Scientist: A tyrosine sits between two tryptophans at the heart of this site on a bacterial STAS domain-containing protein, and the binder facing it is a nanobody.

The target reads: MTLKIEKVSDGRKTVVRLSGRLRSEHLDELKTQIDGDQSRIALDLDGVTLVDVEVIRFLNACEESGVDLLNCWPYIREWMLREQH

The starting nanobody reads: QVQLVESGGGMVQPGGSLRLSCAASGFTSSDSVDSWVRRAPGKGPEWVSVIVEEAGITPYADSVEGRFTISRDNAKNTLYLQMNSLKPEDTALYYCARLAQVADKARLYWGQGTQVTVSS

Predicted structure:
């Protein structure tokens, strides 16, 4: 399965729901989906299984910019933490 | 129907080595993210390392870096953890875990665990 991107907004907050394999080649498209007010954006990672190191770095940058990361699997969280150092 | 079965645990003296295995069966897709996770007595889970298919291997937990090696044999659908230079603090129940796609959702499957005891 490749990547599926679904965008849902309630006018105050936008949730970008991701499913499948999130790889570095998907980052350009994903960036266009989260362009704008970072504090009003959340990425829902419940359906994301496979990531690569570039995605990990991207997720760290997103969180630092105020994007909420929802339902992130523990291995992704551990990798993000370990990549910061 | 899906199953993860760990083996290879046991008692070993400090400085010793063990190789853990995790046999996977019943999964319909080869796409997976496979992990070793350990739970020491009275502590929460610690993610040792993860094999992420084409992306390779995640950084190891600091406590095991340089001593443990994760690997996978896709033909046998088996995950391994080679543990060298074992220390008493490595004593834990070691689980394999597989994150697999089921339709549009990811599901995390766990084995029963295999006990590793490092003691004199």
């Amino acid at each position: 399965m490749t990547l599926k991107i679904e965008k849902v907004s309630d006018g105050r907050k936008t949730v970008v729901r991701l499913s499948g394999r999130l790889r570095s080649e998907h980052l350009d498209e994903l960036k266009t989906q989260i362009d704008g007010d970072q504090s009003r954006i959340a990425l829902d990672l419940d359906g994301v299984t496979l990531v690569d190191v570039e995605v990990i770095r991207f997720l760290n940058a997103c969180e630092e910019s105020g994007v909420d990361l929802l339902n992130c699997w523990p291995y992704i969280r551990e990798w993000m933490l370990r990549e910061q150092h | 129907q899906v199953q993860l079965v760990e083996s290879g645990g046991g008692m070993v003296q400090p400085g010793g080595s063990l190789r853990l295995s995790c046999a996977a069966s019943g999964f319909t897709s080869s796409d997976s993210v496979d992990s070793w996770v350990r739970r020491a007595p009275g502590k929460g889970p610690e993610w040792v390392s993860v094999i992420v298919e084409e992306a390779g291997i995640t950084p190891y937990a600091d406590s095991v870096e340089g001593r443990f090696t994760i690997s996978r044999d896709n033909a046998k659908n088996t995950l391994y953890l080679q543990m060298n230079s074992l220390k008493p603090e490595d004593t834990a129940l070691y689980y394999c875990a597989r994150l697999a796609q089921v339709a549009d959702k990811a599901r995390l499957y766990w084995g029963q665990g295999t006990q590793v005891t490092v003691s004199s």

How do they meet?

Colleague: Every structure and binding outcome here comes from computation, not from measurement. Numbering runs sequentially along each chain, with no antibody scheme. That tyrosine is the target's Y75, flanked by W73 and W79, and the binder's V33, W47, V50, V52 and L99 gather around it. Farther out, acidic binder residues pair with the target's K4, R21 and R23. This nanobody is our working design until a variant betters it.

Scientist: What happens with V33Y in CDR1 and Q101S in CDR3?

Colleague: The calculation disfavors the pair. The binder's V33 rests against target L50 and Y75, while its Q101 hydrogen-bonds to target T49 and the G47 backbone. Tyrosine may crowd the first spot and serine may fall short of the second, but the variant has no reliable pose, and neither edit can be singled out.

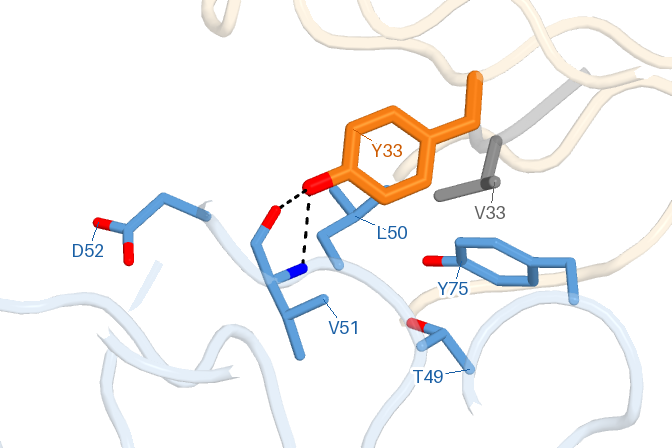
V33Y is shown with the old side chain gray, the new one orange, and target residues including L50 and Y75 blue. Throughout, dashed lines are the polar contacts of just the one model drawn; the text counts only contacts that most of the models share.

Scientist: And L99V with D104S, both in CDR3?

Colleague: This variant is disfavored too. The binder's L99 lies against target T49, W73 and Y75, and its D104 forms a salt bridge with target K4. Valine has less reach and serine has no charge, so either could be costly, though no dependable structure shows which.

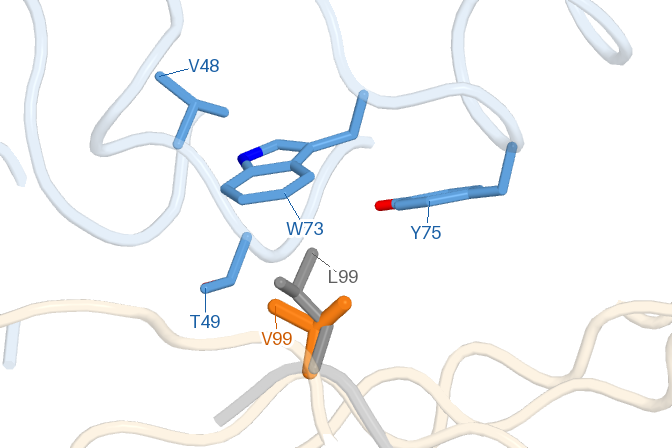
L99V is overlaid on the earlier design's pose, near target T49, W73 and Y75.

Scientist: How does T58K in CDR2 fare?

Colleague: It is disfavored by the calculation. T58 leans on the target's W79. The lysine cannot be placed with confidence, but a flexible, charged side chain plausibly makes a poorer partner for that ring here.

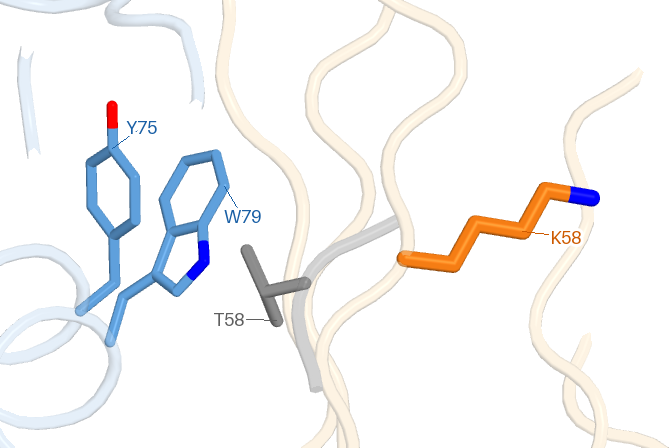
T58K appears beside target Y75 and W79.

Scientist: What about P59N in CDR2 together with A100V in CDR3?

Colleague: The calculation favors the working design over this one. The binder's P59 contacts target W79 and R82, with a backbone hydrogen bond to R82, whereas its A100 only grazes target T49. Losing proline's rigid ring might loosen that region, but the new pose is uncertain and the valine could also contribute.

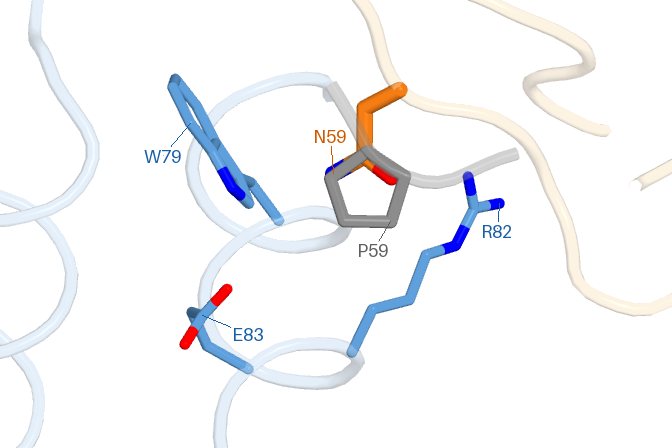
P59N is laid onto the earlier design's pose, with target W79, R82 and E83.

Scientist: What does D104W do in CDR3?

Colleague: It is favored by the calculation and joins the working design. Aspartate offers a salt bridge to the target's K4, while tryptophan spreads across target M1, T2, L3, K4 and S19. An exposed charge pair competes with water, so covering this patch with a broad ring is probably worth more.

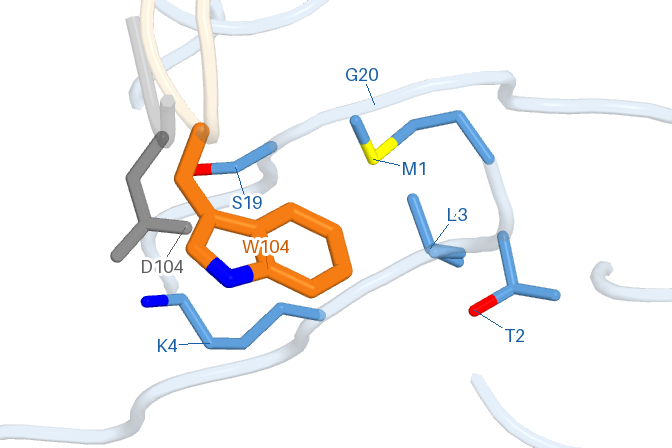
D104W is shown with target M1, T2, L3, K4, S19 and G20.

Scientist: And L108R, farther along CDR3?

Colleague: That edit is disfavored. L108 sits against the target's W73, a natural pairing of nonpolar surfaces. Arginine may bring charge where it is poorly accommodated, although no trustworthy pose confirms that.

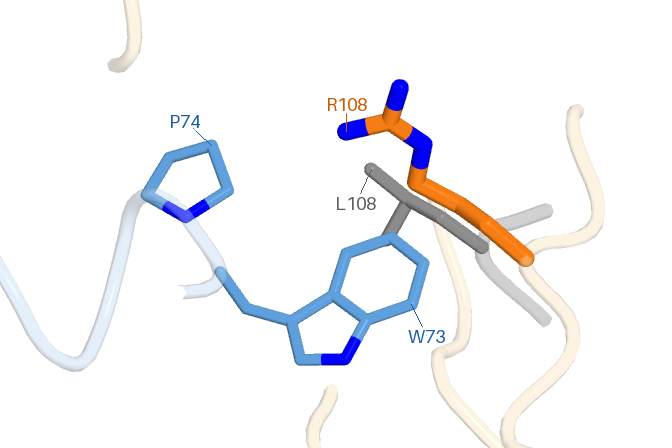
L108R appears next to target W73 and P74.

Scientist: Suppose V33L is combined with A100S.

Colleague: The calculation strongly disfavors that combination. The binder's V33 touches target L50 and Y75, and its A100 hardly reaches target T49. The new contacts are unresolved. Both variants that enlarge V33 lose ground, which suggests limited room, but each carries a second edit.

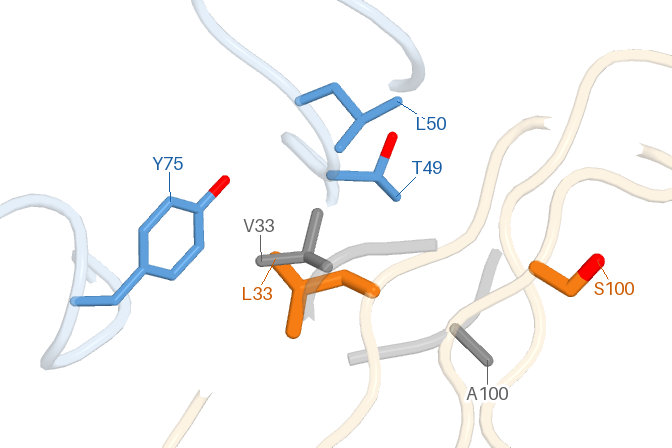
V33L and A100S are shown with target T49, L50 and Y75.

Scientist: How about E54W in CDR2?

Colleague: It comes out disfavored. E54 makes a salt bridge with the target's R23, which tryptophan cannot form. With no firm pose, I can only infer that a bulky, neutral ring suits this arginine-bearing edge less well than an acid does.

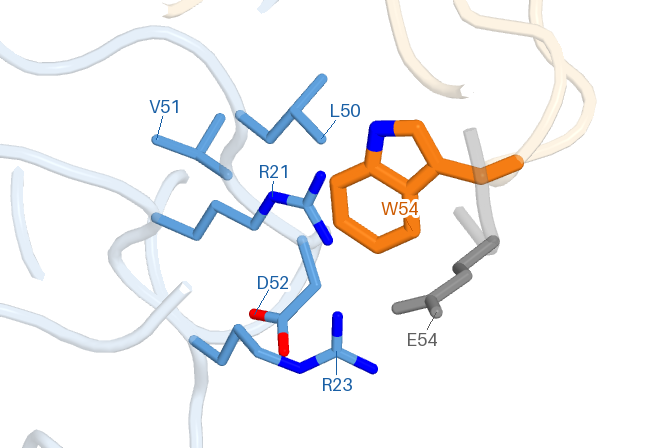
E54W is drawn among target R21, R23, L50 and D52.

Scientist: What does P59A do by itself?

Colleague: It is heavily disfavored by the calculation. In the working design, P59 lies against the target's R82 and hydrogen-bonds to it through the backbone. Alanine could in principle keep that bond, yet the variant has no convincing pose. Proline probably helps by holding the backbone in shape.

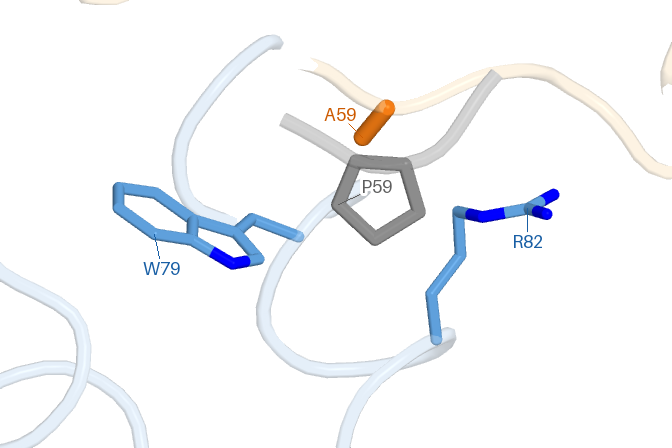
P59A appears with target W79 and R82.

Scientist: And V52I, in CDR2?

Colleague: The calculation is about indifferent, so the working design keeps valine. V52 contacts the target's Y75, and isoleucine keeps that contact while also reaching W79. Meanwhile the binder's A55 loses touch with target D52, so the gain and loss may cancel.

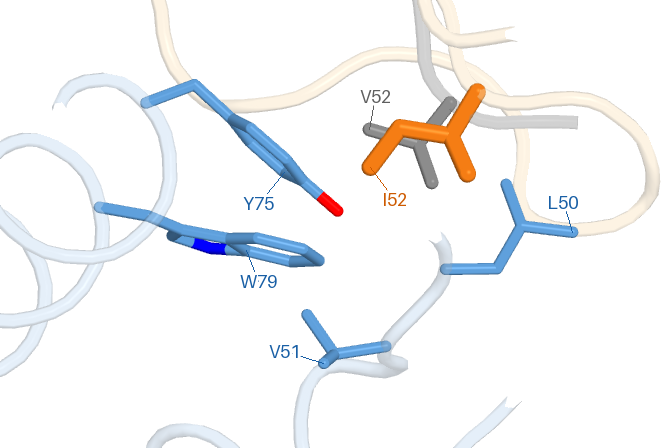
V52I is shown beside target L50, V51, Y75 and W79.

Scientist: What comes of A106Y in CDR3?

Colleague: It is disfavored by a wide margin. The methyl group of A106 nestles against the target's G47 and W73. Glycine allows a close approach, which likely leaves no space for a tyrosine ring, though the variant's arrangement is uncertain.

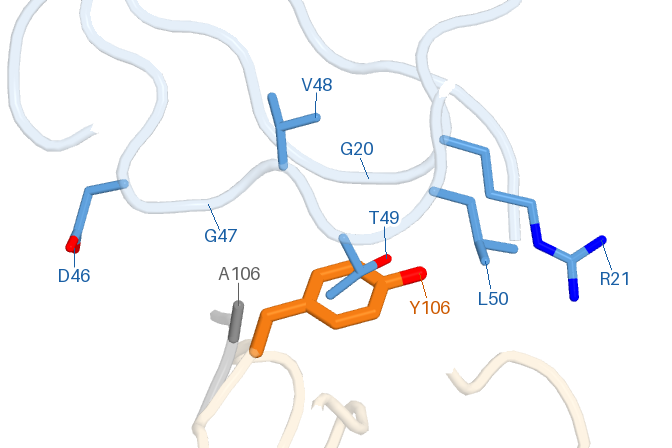
A106Y is superimposed on the earlier design's pose, near target D46, G47, V48 and T49.

Scientist: What about P59Y?

Colleague: The calculation strongly disfavors it. Proline's contact and backbone bond with target R82 give way to a complex that cannot be modelled reliably. Since small alanine and large tyrosine both fare badly, proline's geometry seems to matter more than size.

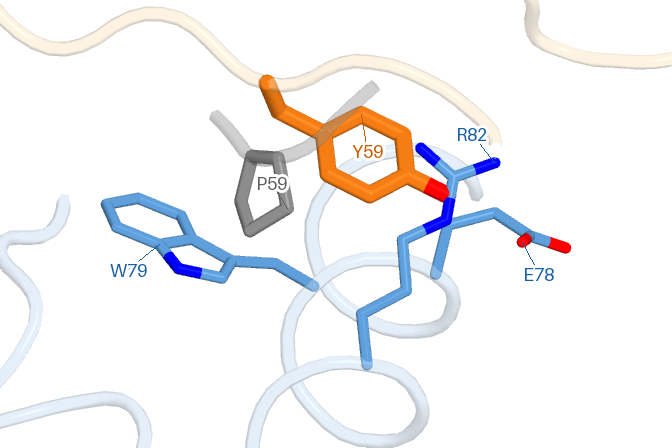
P59Y is set onto the earlier design's pose, with target E78, W79 and R82.

Scientist: How does V50M in CDR2 compare?

Colleague: It is disfavored. Methionine touches the target's Y75 as valine does, but other binder residues lose contacts: V33 with target L50, W47 with Y75, and A55 with D52. The longer side chain seems to hold its own place at its neighbors' expense.

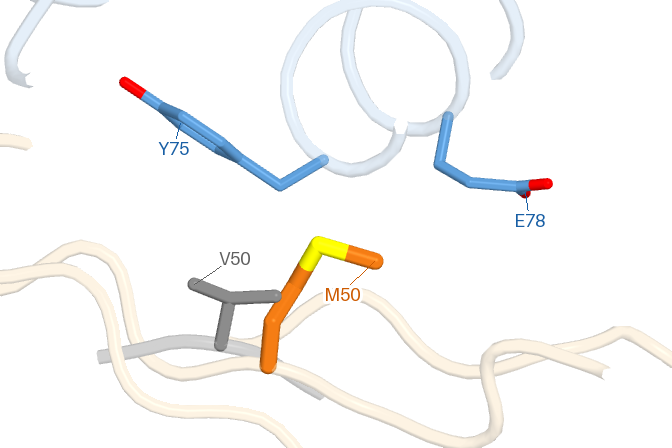
V50M appears alongside target Y75 and E78.

Scientist: And V52M?

Colleague: That one is sharply disfavored by the calculation. V52 rests on target Y75, and with methionine no clear pose emerges. Isoleucine is tolerated here, so the position appears to prefer a compact side chain that branches near the backbone.

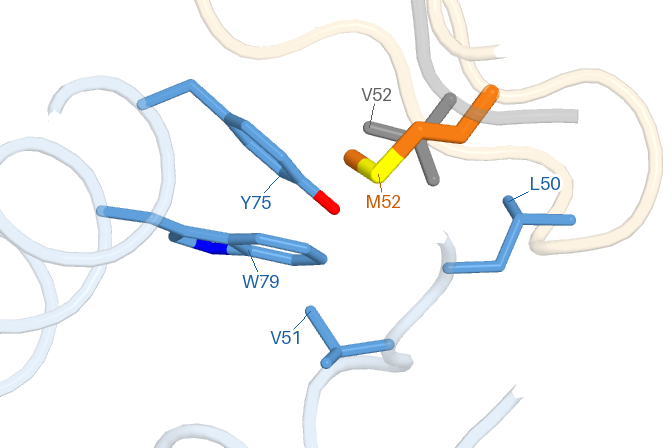
V52M is drawn with target L50, V51, Y75 and W79.

Scientist: What if E54A and A106Y come together?

Colleague: The calculation disfavors them strongly. Alanine removes the acid that pairs with target R23, and tyrosine replaces the methyl against target G47 and W73, leaving the pose in doubt. A106Y is already very costly alone, so this says little about E54A.

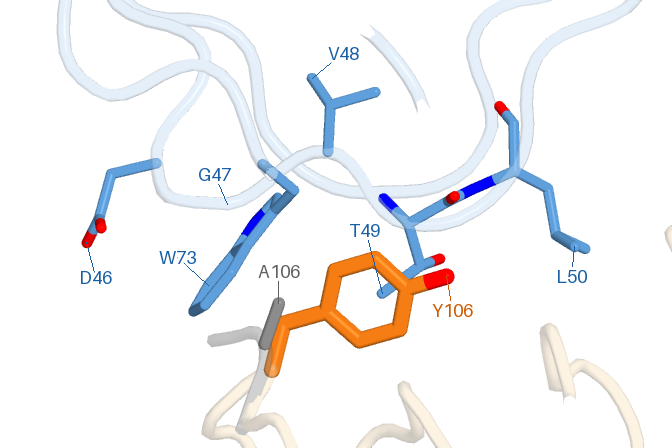
A106Y is overlaid on the earlier design's pose, beside target G47, T49 and W73.

Scientist: How does T58I fare?

Colleague: It is strongly favored by the calculation, and the working design now carries it alongside D104W. Both side chains lie on the target's W79, but isoleucine trades a hydroxyl for more hydrocarbon, which probably suits the ring better. That also fits lysine's poor showing here. Elsewhere, the binder's E53 gains a contact with target L50 as its V33 loses one, and its A55 parts from target D52.

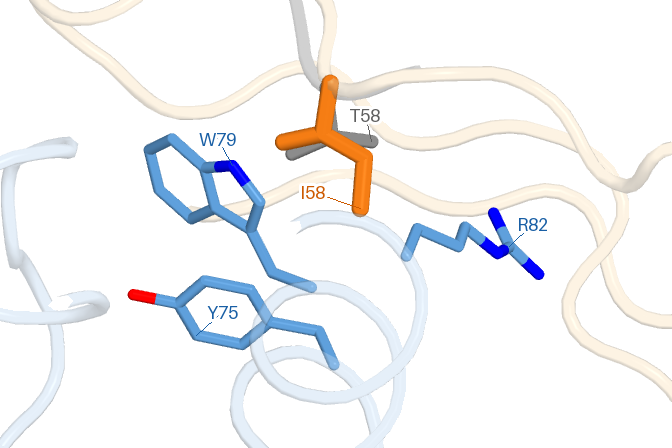
T58I is shown near target Y75, W79 and R82.

Scientist: What about S32I in CDR1 with E54D?

Colleague: The pair is favored, and both edits enter the working design. Binder position 32 only brushes target L50, before and after. E54, which by now bridges to target R21 and R23, becomes a shorter acid that merely skims L50. The binder's D31 gains packing against target R21 and its V33 against T49, while its W104 loses a backbone hydrogen bond with target S19. These contacts don't clearly explain the gain, and neither edit can take the credit alone.

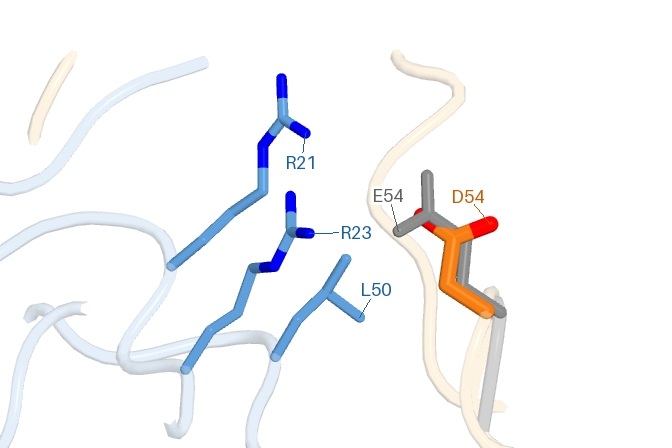
E54D appears with target R21, R23 and L50.

Scientist: Which design stands highest overall?

Colleague: The one carrying S32I, E54D, T58I and D104W. The calculation favors it far above the start, and its predicted interface is confident.

Its sequence is: QVQLVESGGGMVQPGGSLRLSCAASGFTSSDIVDSWVRRAPGKGPEWVSVIVEDAGIIPYADSVEGRFTISRDNAKNTLYLQMNSLKPEDTALYYCARLAQVAWKARLYWGQGTQVTVSS

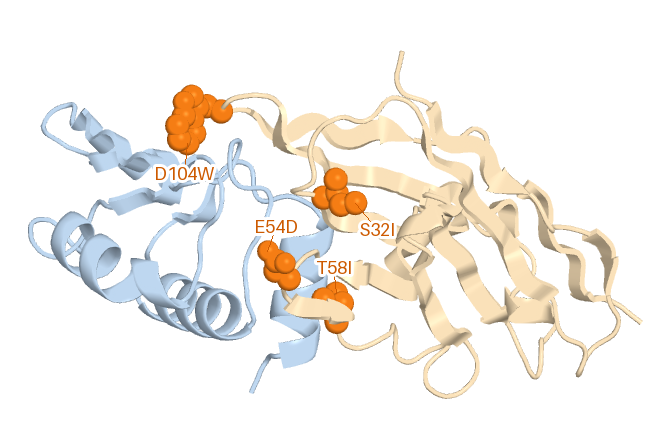
The whole final complex is shown with the target pale blue, the binder pale orange, and side chains that differ from the start as orange spheres.

Scientist: So what does this target want from a binder?

Colleague: The predictions favor closely fitted, nonpolar cover for its aromatic residues. The binder's V33, W47, V50, V52 and L99 surround target Y75, its L99, A106 and L108 meet W73, and isoleucine at 58 suits W79. They also favor tryptophan at binder position 104, across the target's N-terminal strand, and proline at 59, against R82. Polar contacts complete the modelled interface: binder D31 pairs with target R21, Q101 hydrogen-bonds to T49, and the W47 and P59 backbones bond to R82. The salt bridges from binder position 54 appear dispensable, at least with D54 and I32 together.

The predictions argue against positive charge at binder positions 58 and 108, methionine at 50 and 52, large rings at 54 and 106, and replacing P59. They favor added bulk at particular spots, 58 and 104, with compact side chains kept at 50, 52 and 106.